# Nanobody Design Against a Bacterial Purine Catabolism Regulatory Protein

The target is a bacterial purine catabolism regulatory protein.

Target sequence: MTACPLAGVAAAAAARAEVDRVFDSAQRHPGAIGQVTTVDEARTTVLLDEIVSQVAAQPRLVDPRVRALREQEPMLATTLQAFLDGFGDIGAIAQRLHVHPNTVRYRIRRVEKLLATSLDDPDDRLVLALALRATEV

Starting nanobody, numbered sequentially rather than by an antibody scheme: QVQLQESGGGLVQAGGSLRLSCVASGRIGSDYQMVWFRQAPGKERKFVAAIQDGDTMYAESVKGRFTISRDNAKNTVHLQMNSLKPEDTAVYYCHSVRGMGKYEYWGKGTQVTVSS

Co-folded model of the target and the binder:
Amino acid sequence: MTACPLAGVAAAAAARAEVDRVFDSAQRHPGAIGQVTTVDEARTTVLLDEIVSQVAAQPRLVDPRVRALREQEPMLATTLQAFLDGFGDIGAIAQRLHVHPNTVRYRIRRVEKLLATSLDDPDDRLVLALALRATEV
Amino acid sequence: QVQLQESGGGLVQAGGSLRLSCVASGRIGSDYQMVWFRQAPGKERKFVAAIQDGDTMYAESVKGRFTISRDNAKNTVHLQMNSLKPEDTAVYYCHSVRGMGKYEYWGKGTQVTVSS
């Protein structure tokens, strides 16, 4: 198994990601480690889980428009999450969601309008990716 | 530096209507979204409605009853609130945002009270 490119899973909170500190924290979360077989897989899982948990625990850090998007436009939210997780691969997203690629392009353009954001902005992409994972339930 | 000022709040009976306005005192680019939030006492601030370039989004609790609109010439956003319910009682805040909060402005809020 090959991990996603570091940009896609390194929720830039990795600006402080030190492998030893992440593994020390993971000792308190054995379920996250028990199913992985490599240090890289364990490190990525633990880091992402900890960051998302901290974001989810502080509702003020999540733009409330993301919650509104999930409630009001769940197909847009699903498409946006797939877009961010898959580095914008329209064809792969369309195949996964069983829709035409033009439908994916339309949904992404609509999301950009609804959130007043360009998905080309790397900070906006990162913050949005965290917000979507934090509101997934 | 932009300042947002809300107006139009007040006391109204259930079933009534109010129209909120928010005027920006500075230049707000067309790439900024205008948003209404509300905060009931002891509760978190909650999304109500947003408008960007004619596209609108509404919280489920207000859909069909509230209408957001924007007058670009006057740098003003409005919230028409119809069929008001006691649950709509809150301080309503105007918010202007670009991106995911990197550039944002907040108004001071206007009180809306809906009596039974």
């Amino acid at each position: 198994m090959t991990a996603c490119p570091l940009a896609g899973v390194a929720a830039a909170a990795a600006a402080r990601a030190e492998v030893d500190r992440v593994f020390d924290s993971a000792q308190r979360h054995p379920g996250a480690i028990g199913q992985v077989t490599t240090v890289d897989e364990a490190r990525t899982t633990v880091l992402l889980d900890e960051i998302v948990s901290q974001v989810a625990a502080q509702p003020r850090l999540v733009d409330p428009r993301v919650r509104a998007l999930r409630e009001q436009e769940p197909m847009l939210a699903t498409t946006l999450q797939a877009f961010l997780d898959g580095f914008g691969d329209i064809g792969a997203i369309a195949q996964r969601l069983h829709v035409h690629p033009n439908t994916v392009r339309y949904r992404i353009r609509r999301v950009e309008k609804l959130l007043a954001t360009s998905l080309d902005d790397p900070d906006d992409r990162l913050v949005l990716a965290l917000a979507l994972r934090a509101t997934e339930v | 530096q932009v300042q947002l000022q809300e107006s139009g709040g007040g006391l109204v009976q259930a079933g009534g209507s109010l129209r909120l306005s928010c005027v920006a005192s500075g230049r707000i680019g067309s790439d900024y979204q205008m948003v209404w939030f509300r905060q009931a006492p002891g509760k978190e601030r909650k999304f109500v409605a947003a408008i960007q370039d004619g596209d609108t989004m509404y919280a489920e609790s207000v859909k069909g009853r509230f209408t957001i609109s924007r007058d670009n010439a006057k740098n003003t956003v409005h919230l028409q609130m119809n069929s008001l319910k006691p649950e709509d009682t809150a301080v309503y805040y105007c918010h202007s945002v670009r991106g995911m909060g990197k550039y944002e402005y907040w108004g001071k809020g206007t009180q809306v009270t809906v009596s039974s």

All structures and changes in binding described here are computed, not measured.

## CDR2 and the target surface

The first candidate changes the binder's Q to E at position 52, where glutamine rests against target A116. With this replacement in place, predicted binding falls. No reliable pose emerges, but a negative charge may be poorly tolerated beside the target's backbone carbonyls. The starting design remains the incumbent.

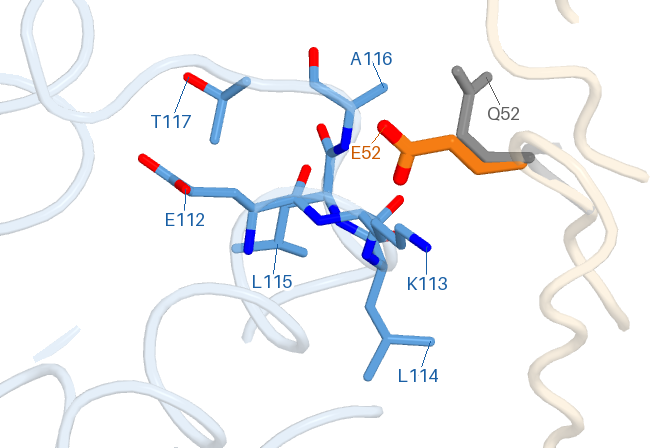
Q to E at position 52, overlaid on the earlier pose near target K113 and A116, with the old side chain gray, the new one orange and target residues blue. Here and below, any dashes link polar atoms that lie close in one sampled model; the discussion ignores those that don't recur across predictions.

Next comes Y to T at position 58, whose backbone hydrogen-bonds to target Q72. Introducing threonine leaves predicted affinity about the same, and the incumbent stays. The pose is uncertain, though a backbone contact plausibly needs no particular side chain.

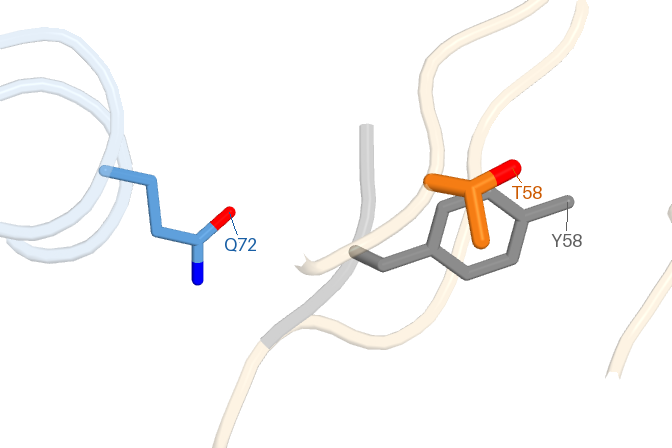
Y to T at position 58, beside target Q72.

The replacement D to Y at position 55 removes an aspartate that forms salt bridges with target R110 and K113. The computed verdict is unfavorable, so it is dropped. The model cannot place this candidate confidently, but a neutral ring is probably a poor substitute for an acid between two positive charges.

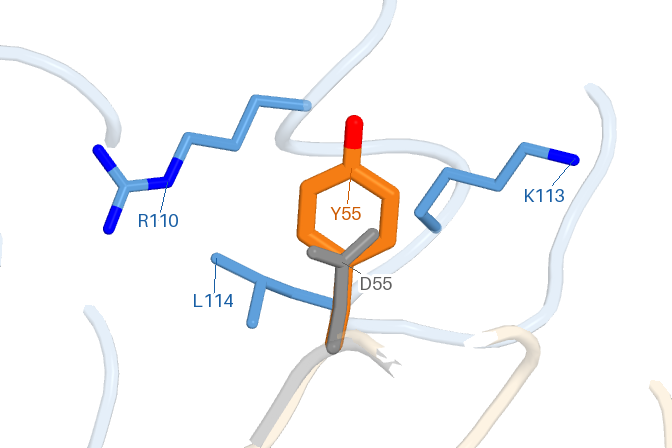
D to Y at position 55, near target R110, K113 and L114.

## Contacts across the three loops

One candidate pairs D to S at position 31 with Q to M at position 33. Binder D31 grazes target A116, while Q33 lies against target R65 and A116 and hydrogen-bonds to R65 and the L114 backbone. The prediction is reduced binding, and neither is kept. With no dependable pose, the cause is open: methionine may fit poorly, or the serine may be responsible.

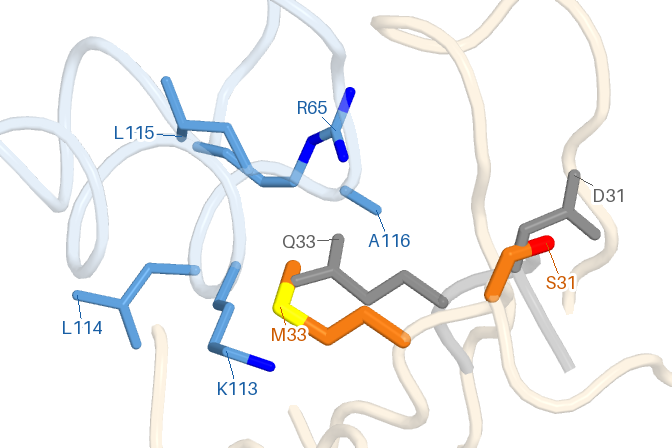
Q to M at position 33 and D to S at position 31, near target R65, L114 and A116.

Another combines D to S at position 55 with G to T at position 99. Binder D55 pairs with target R110 and K113, and the G99 backbone hydrogen-bonds to target R65 and the A116 backbone. The variant is predicted to lower affinity and is set aside. Its pose is unresolved. Losing the acid could again be costly, and threonine could also strain a conformation that glycine adopts easily.

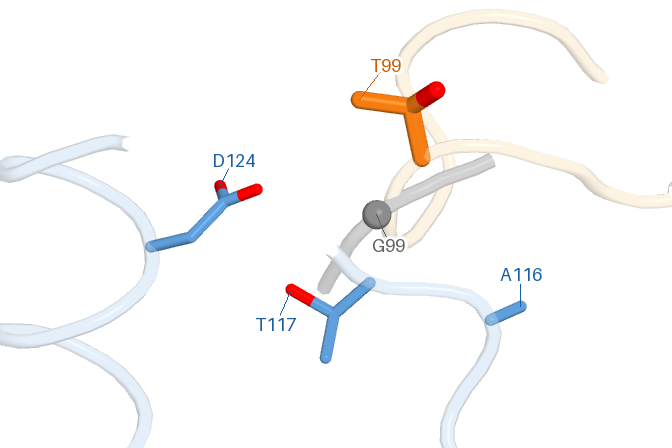
G to T at position 99, near target A116, T117 and D124.

Within CDR3, V to L at position 97 accompanies M to Y at position 100. Binder V97 brushes target R65 and A116. M100 nestles against target D63, D124, V127 and L128, with a backbone hydrogen bond to D124. Modelled binding is impaired, and the incumbent stands. No trustworthy pose results; either larger side chain might crowd the interface.

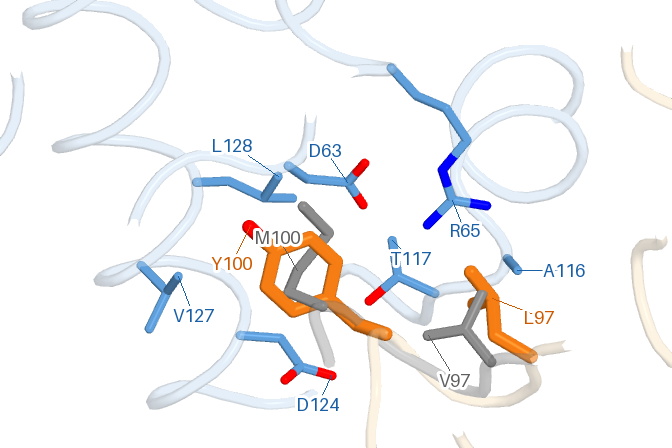
M to Y at position 100 and V to L at position 97, near target R65, D124, V127 and L128.

D to S at position 31 now comes with M to S at position 57. The aspartate skims target A116, and the methionine covers target A68 and L114. With both in place, predicted binding falls, and the pair is discarded. The pose is again uncertain. Serine at 57 would give up hydrophobic contact, but serine at 31 has now appeared in two weaker candidates and may contribute.

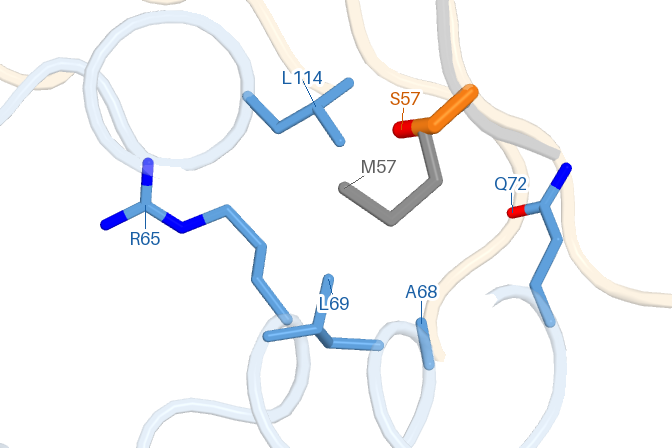
M to S at position 57, overlaid on the earlier pose near target A68, L69 and L114.

## CDR1 and CDR2 around target R65 and K113

The next replacement is T to I at position 56, where threonine only just reaches target L114. Introducing it raises predicted affinity, and this candidate becomes the incumbent. Binder I56 makes no lasting target contact, and D55 loses its salt bridge to target K113, so the contacts do not explain the gain.

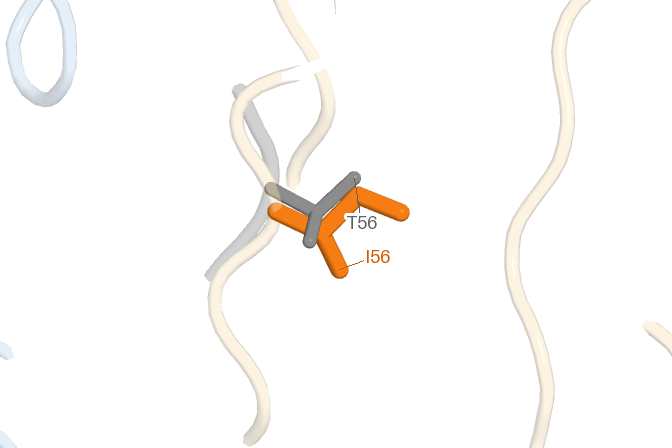
T to I at position 56, with no target residue close enough to draw.

G to P at position 29 is paired with Q to A at position 33. Binder G29 has no regular target contact, while Q33 lies against target R65 and hydrogen-bonds to it and to the L114 backbone. The computed verdict is strongly favorable, and both replacements enter the incumbent.

Binder P29 stays off the target, and A33 only grazes target R65, L114 and A116. Binder Q52 shifts from target A116 to K113, and binder D53 gains packing and a salt bridge with that lysine. Binder E44 and M57 lose contact with target P59 and L114, respectively. A small residue at 33 may let CDR2 settle differently, and proline may stiffen CDR1, but their effects cannot be separated.

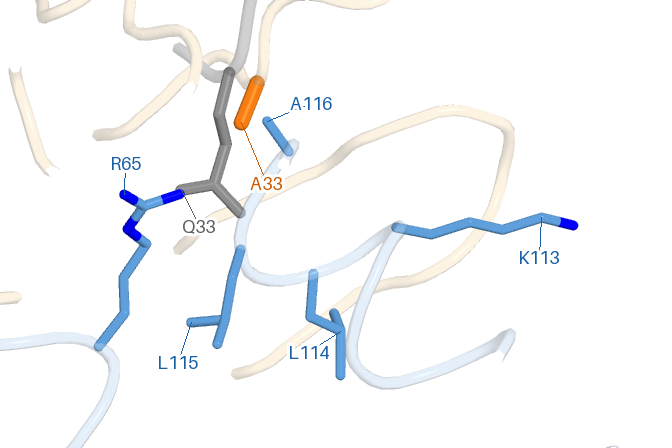
Q to A at position 33, near target R65, L114 and A116.

The replacement V to K at position 35 alters a valine in light contact with target R65. The prediction is sharply reduced binding, and valine is retained. No convincing pose is found. A long, positive side chain near that arginine would plausibly bring both crowding and repulsion.

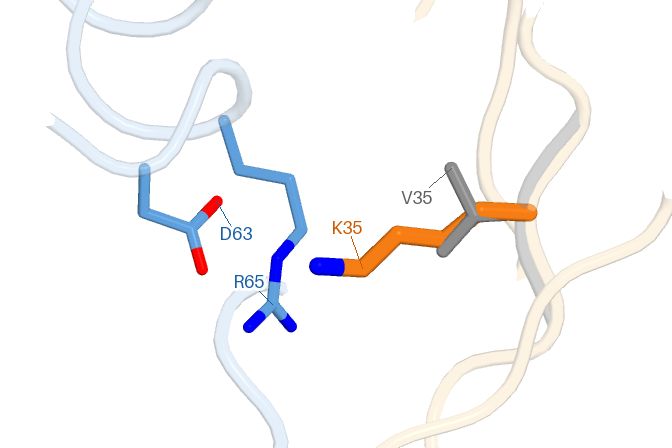
V to K at position 35, overlaid on the earlier pose near target D63 and R65.

D to N at position 53 comes with A to V at position 59. Binder D53 forms a salt bridge with target K113, and binder A59 brushes target Q72. This variant is predicted to lower affinity and is not kept. N53 now scarcely reaches the lysine, while V59 contacts the target as lightly as before. The lost charge pair is the likelier cause, although it is not isolated.

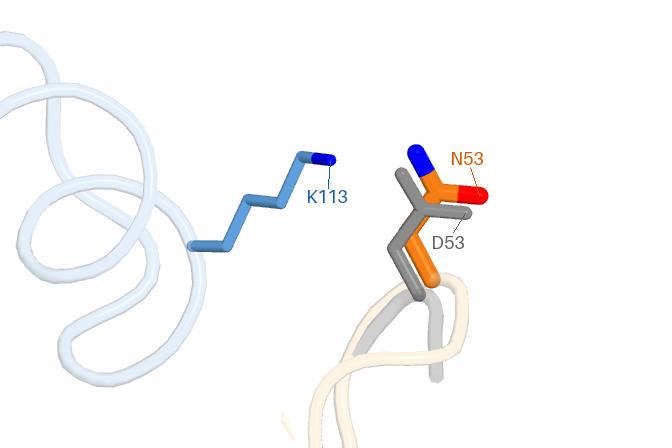
D to N at position 53, beside target K113.

A further candidate joins M to D at position 34 with Q to N at position 52. Binder M34 makes no persistent target contact, and Q52 rests on target K113. Modelled binding is improved, giving a new incumbent. D34 also stays clear of the target, while N52 keeps the packing and adds a hydrogen bond to the K113 backbone. Binder D55's salt bridge to that lysine, which comes and goes between models, is lost. The shorter amide may suit the backbone's position, though D34 could help indirectly.

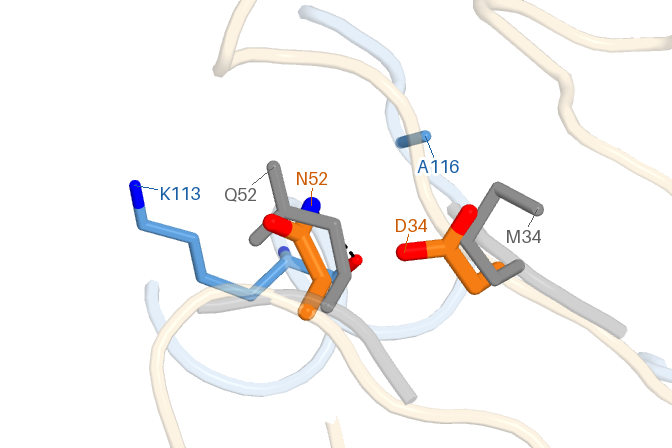
Q to N at position 52 and M to D at position 34, near target K113 and A116.

## The margins of CDR2 and CDR3

G to D at position 54 is combined with I to T at position 56. Binder G54 has no stable target contact, and the I56 backbone now hydrogen-bonds to target R110. With these replacements, predicted binding stays roughly level, and the incumbent holds. D54 finds no partner, T56 keeps the backbone bond, and D53 loses its packing on target K113. Isoleucine's earlier advantage may depend on context or be offset here by the aspartate.

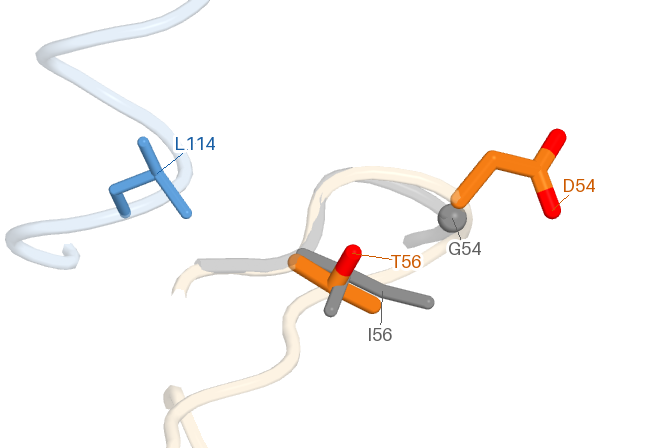
I to T at position 56 and G to D at position 54, near target L114.

Y to S at position 58 accompanies R to S at position 98. In the incumbent, these residues merely skim target Q72 and A116, respectively. Introducing both leaves predicted affinity essentially unchanged, and neither is adopted. The serines keep those light contacts, although binder D55 loses its packing on target L114. Both original side chains probably contribute little.

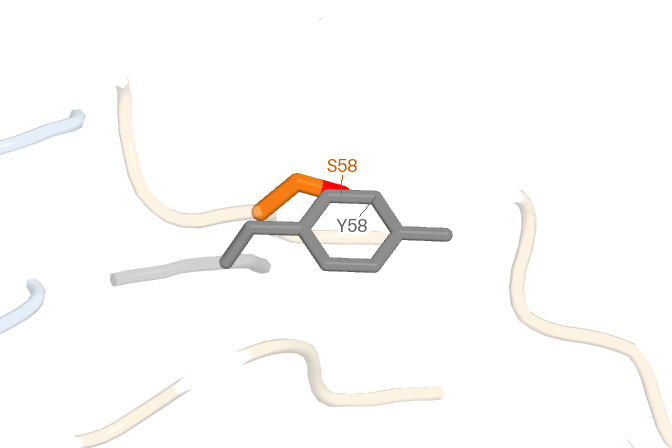
Y to S at position 58, with no target residue close enough to draw.

D to S at position 53 is paired with V to S at position 97. Binder D53 holds target K113 through packing and a salt bridge, and V97 grazes target R65 and A116. The computed verdict is unfavorable, so the incumbent remains. S53 keeps the packing but loses the charge pair. S97 gains a hydrogen bond to target R65 as binder G99 loses its own, and binder M100 picks up target T117. Both candidates that neutralize D53 are predicted to bind less well, which suggests its charge matters, though each carries a second replacement.

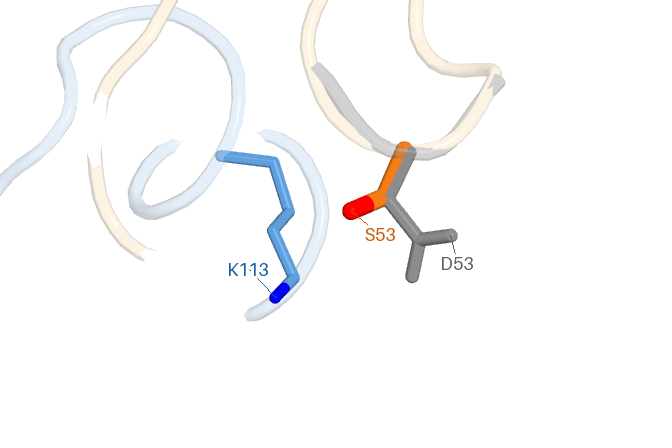
D to S at position 53, beside target K113.

## The resulting interface

The best design carries G to P at position 29, Q to A at 33, M to D at 34, Q to N at 52 and T to I at 56. It is predicted to bind far better than the start, with moderate confidence in the modelled interface.

Final sequence: QVQLQESGGGLVQAGGSLRLSCVASGRIPSDYADVWFRQAPGKERKFVAAINDGDIMYAESVKGRFTISRDNAKNTVHLQMNSLKPEDTAVYYCHSVRGMGKYEYWGKGTQVTVSS

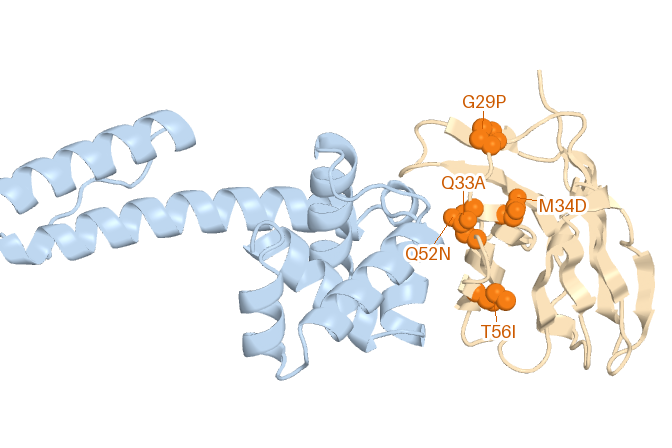
The whole final complex, with the target pale blue, the binder pale orange and side chains that differ from the start as orange spheres.

The predictions favor acids at binder positions 53 and 55, facing target K113 and R110, and a short neutral amide at 52 for the K113 backbone. Hydrophobic contact comes from binder M57 on target A68, L69 and L114, and from M100 on target V127 and L128. Binder G99 supplies backbone bonds to target R65 and A116. Framework F37 and F47 on target P64, and binder K102 paired with target D121, also support the modelled interface but are untested.

Alanine at 33 with proline at 29 is favored as a pair, while positions 58 and 98 appear tolerant. The predictions argue against lysine at 35, glutamate at 52 and tyrosine at 55. On evidence from paired replacements, they also discourage neutralizing 53, putting serine at 31 or 57, and enlarging 97, 99 or 100.